The target was a DUF1284 domain-containing protein from Pseudomonadota.

Target sequence: MLNFRPHHFMCTLGFVGEGYSPSFIKNYAEIVDRLTRDENTPVKVNFGTDSICAACPNKLARDLCTSQKVIDPLDQAHANILDLKDGEVLTWKQAKGRIVRKMTFKNFYHACKGCSWKSMGVCEKALRNLKVQSSSR

Starting nanobody, numbered sequentially along the chain: QVQLVETGGGLVQAGGSLRLSCATSGFISSINVRGWYRQAPGKERELVASIGSYGYTRYADSVKGRFTISRDNAKNTISLEMNSLKPDDTAVYYCNIADFFSGRGTNWGQGTQVTVSS

All structures and outcomes here were predicted rather than measured, and real binding may differ.

## Mutant 1

Y56H+F101Y ranked worse than the starting design, which remained the parent. In CDR2, Y56 had lain against target K26 and A29, whereas histidine touched target E30 instead. In CDR3, Y101 kept the phenylalanine's contacts and added a hydrogen bond to the backbone of target L13. The lost packing or the cost of burying a hydroxyl may have outweighed that bond.

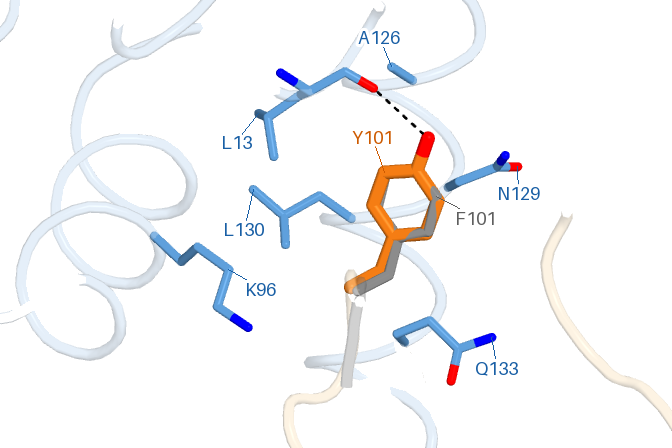
F101Y near target L13, K96 and L130, with the old side chain gray, the new one orange and target residues blue. Each close-up shows one of several predicted models, with close polar atoms joined by dashes; a bond that most other predictions lack is treated as absent in the text.

## Mutant 2

The predicted effect of G52N+D99E was strongly negative. G52 in CDR2 had grazed target D33, and D99 in CDR3 had grazed target T36 and Q133. The mutant could not be placed reliably, perhaps because position 52 had little room for a side chain.

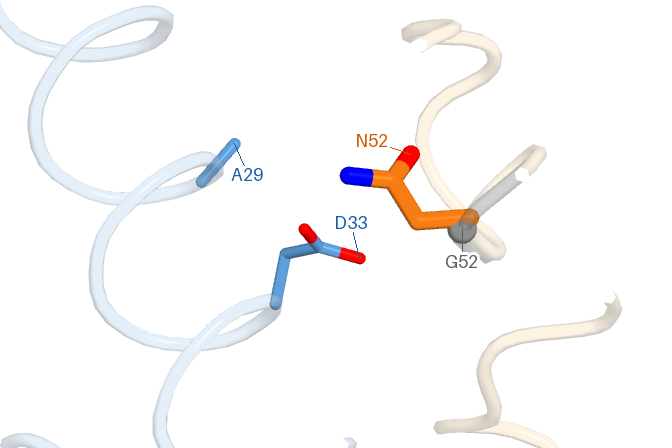
G52N beside target A29 and D33.

## Mutant 3

With S29E+F101R, computed binding went down sharply, and no dependable complex emerged. S29 in CDR1 had been peripheral, but F101 had rested against target A126, N129, L130 and Q133. A charged arginine probably suited that helical surface less than an aromatic ring did.

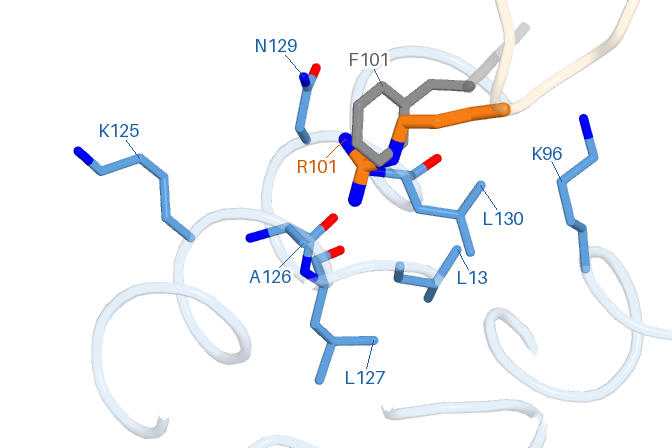
F101R overlaid on the parent's pose, near target A126, N129 and L130.

## Mutant 4

N32H+D99L ranked far worse. N32 in CDR1 and D99 in CDR3 had only brushed the target around T36, and the mutant's placement was uncertain, so the contacts did not explain the loss.

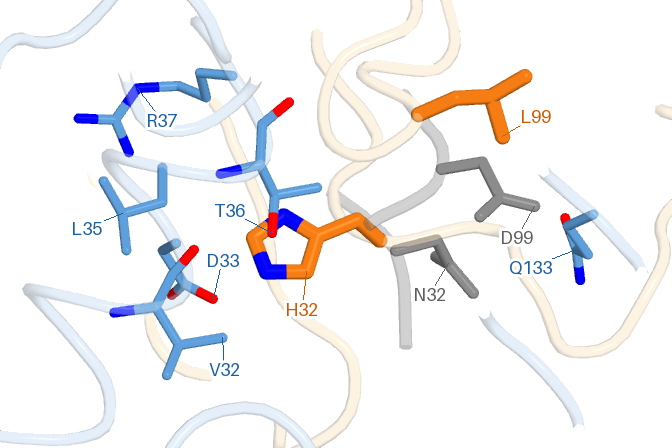
N32H+D99L overlaid on the parent's pose, near target V32, T36 and Q133.

## Mutant 5

S53H+F101E had a large negative predicted effect and gave no convincing binding mode. S53 in CDR2 had scarcely met target D33. Position 101 again traded its ring for a charge, this time negative, suggesting a need for nonpolar packing, although neither charge was tested alone.

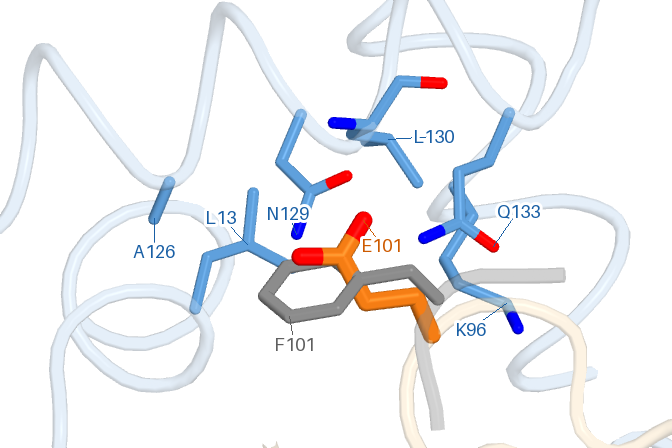
F101E superimposed on the parent's pose, near target K96, A126 and L130.

## Mutant 6

Y54F+R104S ranked better and became the parent. Removing the hydroxyl in CDR2 cost a hydrogen bond to the backbone of target F15, yet the ring stayed against target F15, V16, G17 and A29. In CDR3, R104 had lacked a stable contact, while S104 made a backbone hydrogen bond to target E39. Either mutation could have supplied the gain.

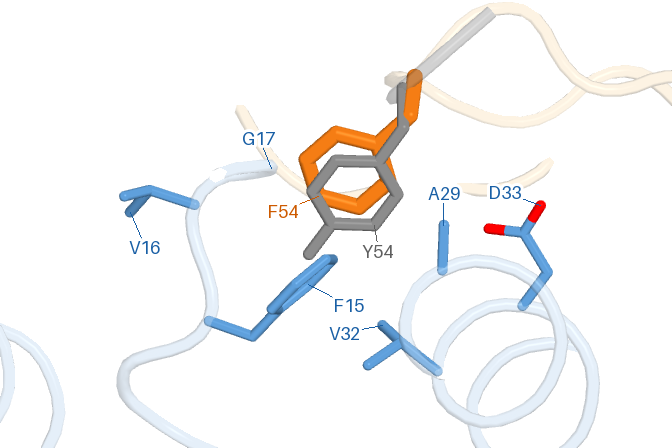
Y54F against target F15, V16, G17 and A29.

## Mutant 7

Computed binding fell steeply with S50G+G103K, and the arrangement became uncertain. S50 in CDR2 had lightly touched target R37, and G103 in CDR3 had bordered target E39 and K96. Lysine may have strained a turn that needed glycine, or been repelled by target K96.

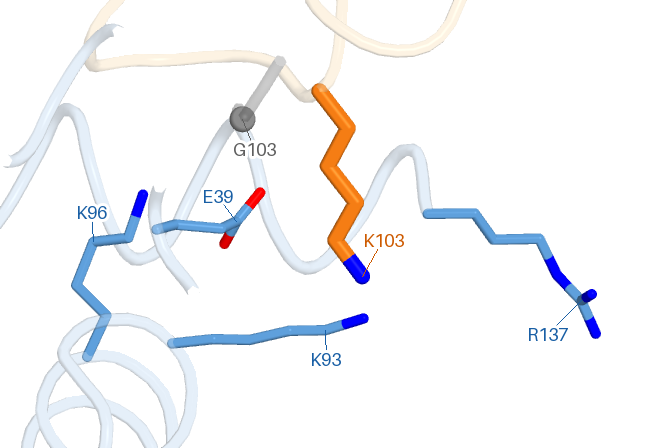
G103K overlaid on the parent's pose, near target E39, K93 and K96.

## Mutant 8

For G52L+Y56V the predicted effect was strongly negative, with no reliable fit. Leucine added bulk near target D33, while valine was probably too short to replace the tyrosine ring on target K26 and A29.

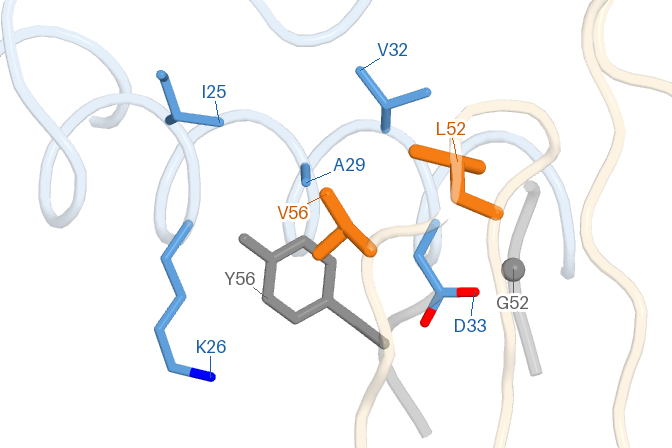
G52L+Y56V near target K26, A29 and D33.

## Mutant 9

With I31K+R58Y, computed binding went up, and both mutations were carried forward. I31 in CDR1 had only skimmed target F15 and V32, but lysine formed hydrogen bonds to the backbone of target T12, L13 and F15. Carbonyls exposed at the end of a helix are natural partners for an ammonium group. In CDR2, R58Y removed a positive charge close to target R37, so reduced repulsion may also have helped.

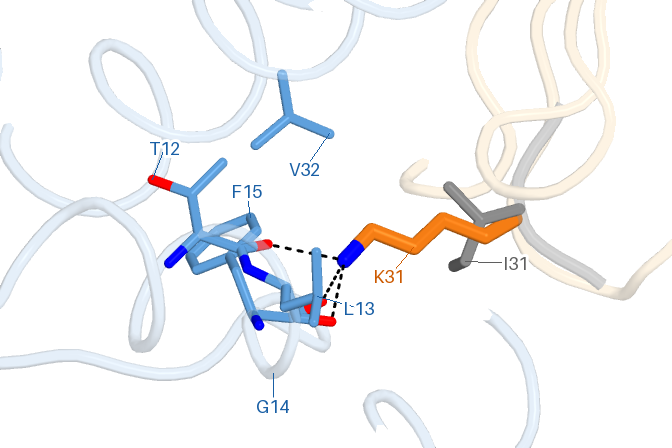
I31K beside target T12, L13 and F15.

## Mutant 10

K31F+F54Y ranked far worse than the new parent. F31 could not donate the lysine's hydrogen bonds and hardly reached target F15. Y54 regained its bond to the backbone of target F15 but lost its packing on target A29 and V32. Both positions may have contributed.

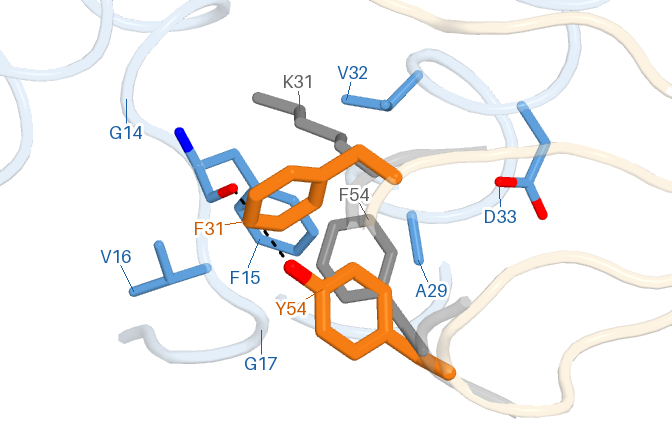
K31F+F54Y near target F15, V16, G17 and V32.

## Mutant 11

The predicted effect of Y58D+F100I was negative. D58 turned a marginal contact with target R37 into a salt bridge. In CDR3, however, F100 had nestled among target T12, L13, V32, T36 and W92, and isoleucine reached only the last two. Underfilling this pocket probably cost more than the charge pair returned.

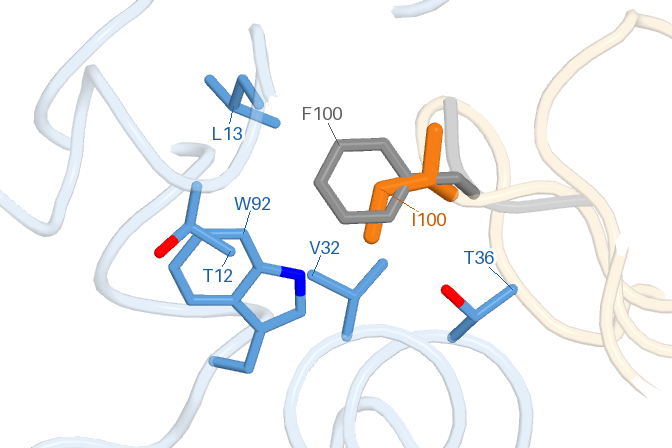
F100I among target T12, L13, V32, T36 and W92.

## Mutant 12

G52S+F100S sent computed binding far down and left no credible complex. A small polar serine presumably left the ring's pocket empty, and the glycine near target D33 was lost at the same time.

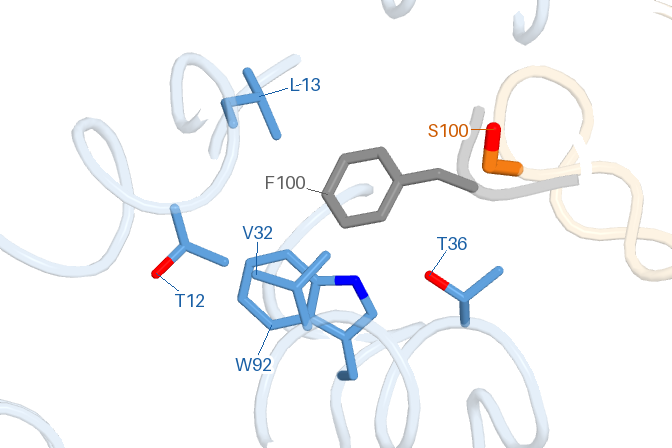
F100S superimposed on the parent's pose, near target L13, V32 and W92.

## Mutant 13

F54I+F101M ranked worse. I54 retained target F15 and G17 but lost target V16, A29 and V32. M101 retained target A126 and L130 but lost target N129 and Q133. Both replacements were hydrophobic, suggesting that the breadth of a flat ring mattered at one or both sites.

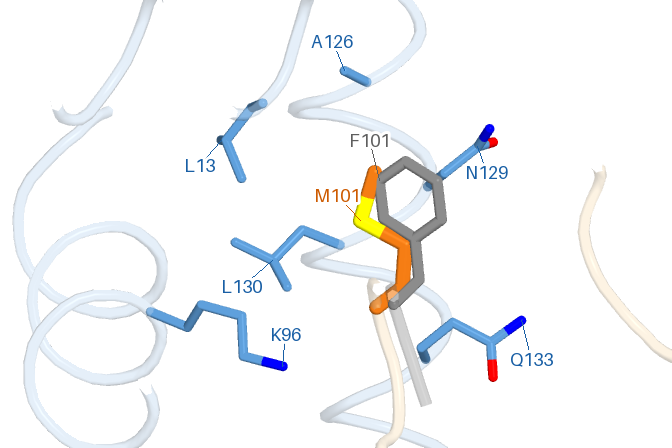
F101M near target A126, N129, L130 and Q133.

## Mutant 14

A98R+S104R had a positive predicted effect, and this mutant became the parent. In CDR3, A98 had simply rested on target T36. The longer arginine donated hydrogen bonds to the backbone of target T36 and R37 and lay against the latter despite their like charges. S104 no longer held a steady contact, and the restored arginine only grazed target Q133 and S136. Position 98 was thus the likelier contributor, though it was not tested alone.

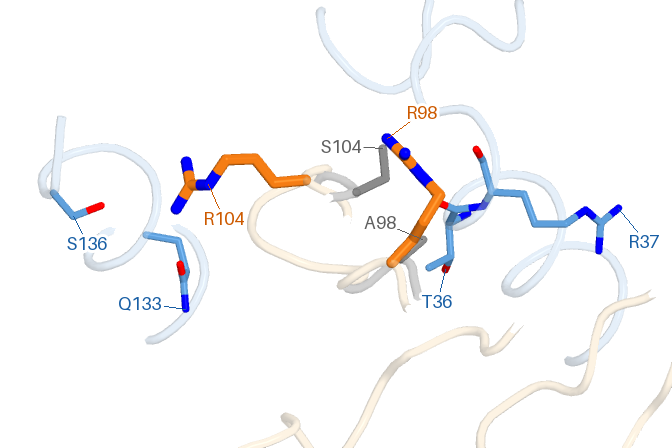
A98R+S104R with target T36, R37, Q133 and S136.

## Mutant 15

Computed binding dropped sharply with Y56Q+G103R. Q56 gave up target K26, but bonded to the backbone of target A29 and touched target D33. R103 leaned on target K96 and S134, where glycine had made little contact. Meanwhile, binder R98 lost its hydrogen bond to target T36, and binder F101 lost its backbone bond to target K96. The new contacts apparently came at the expense of better ones.

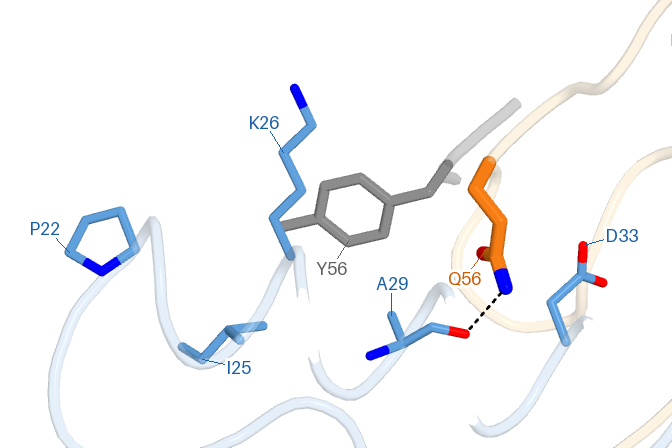
Y56Q near target K26, A29 and D33.

## Mutant 16

R98T+D99T ranked far worse. T98 touched target T36, as alanine had, but lacked the arginine's hydrogen bonds to the target backbone. Position 99 stayed marginal. This pointed to the loss of arginine, although every mutant that replaced D99 fared badly, so the aspartate may have supported the loop's shape.

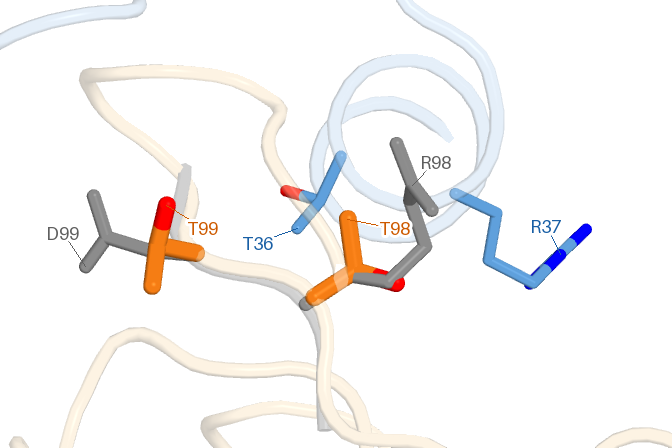
R98T+D99T beside target T36 and R37.

## Mutant 17

The predicted effect of S50V+F54M was strongly negative, and the mutant found no well-defined position. Flexible methionine may have covered target F15, V16 and G17 less well than the ring, or branched valine may have crowded the base of CDR2 near target R37.

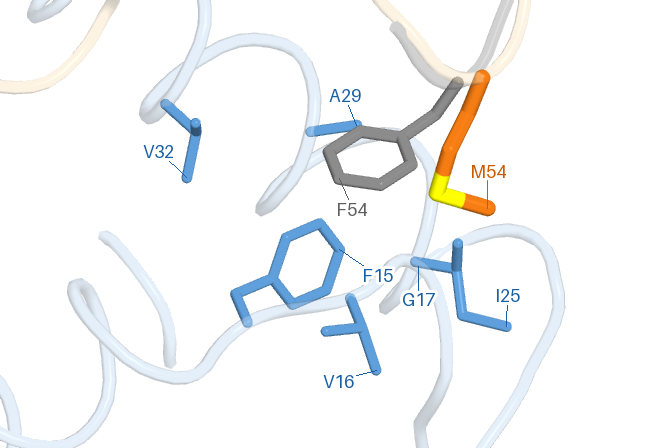
F54M overlaid on the parent's pose, near target F15, V16, G17 and A29.

## The final design

Mutant 14 was the best overall and ranked far better than the start, with a confidently predicted interface. Its net mutations were I31K+Y54F+R58Y+A98R, since position 104 had returned to arginine.

Final sequence: QVQLVETGGGLVQAGGSLRLSCATSGFISSKNVRGWYRQAPGKERELVASIGSFGYTYYADSVKGRFTISRDNAKNTISLEMNSLKPDDTAVYYCNIRDFFSGRGTNWGQGTQVTVSS

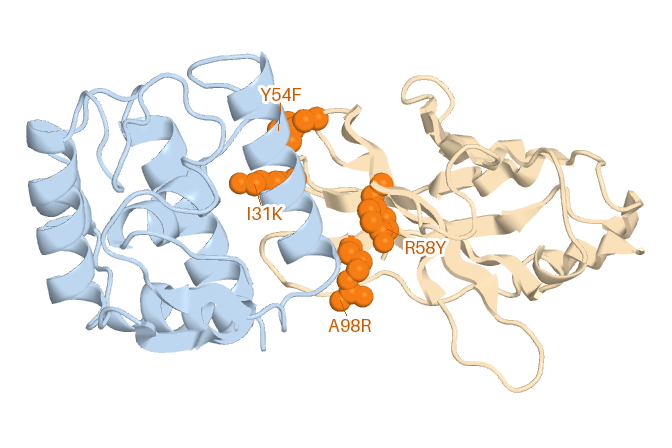
The final complex, with the target pale blue, the binder pale orange and side chains that differ from the start as orange spheres.

The predictions favored a binder with aromatic rings at four sites: F100 in the pocket lined by target L13, V32 and W92, F101 against target A126 and L130, F54 on the target's F15 to G17 loop, and Y56 against target K26 and A29. They also favored long hydrogen-bond donors that reached the target backbone, K31 at target T12, L13 and F15, and R98 at target T36 and R37. Neutral Y58 and the unvaried V33 completed the packing around target R37.

The changes to avoid, by these predictions, were smaller or charged replacements for the four rings, side chains in place of binder G52 or G103, and substitutions at binder S50 or D99. Because mutations came in pairs, each of these preferences remained an inference. An added hydrogen bond or salt bridge often failed to compensate when aromatic packing was lost.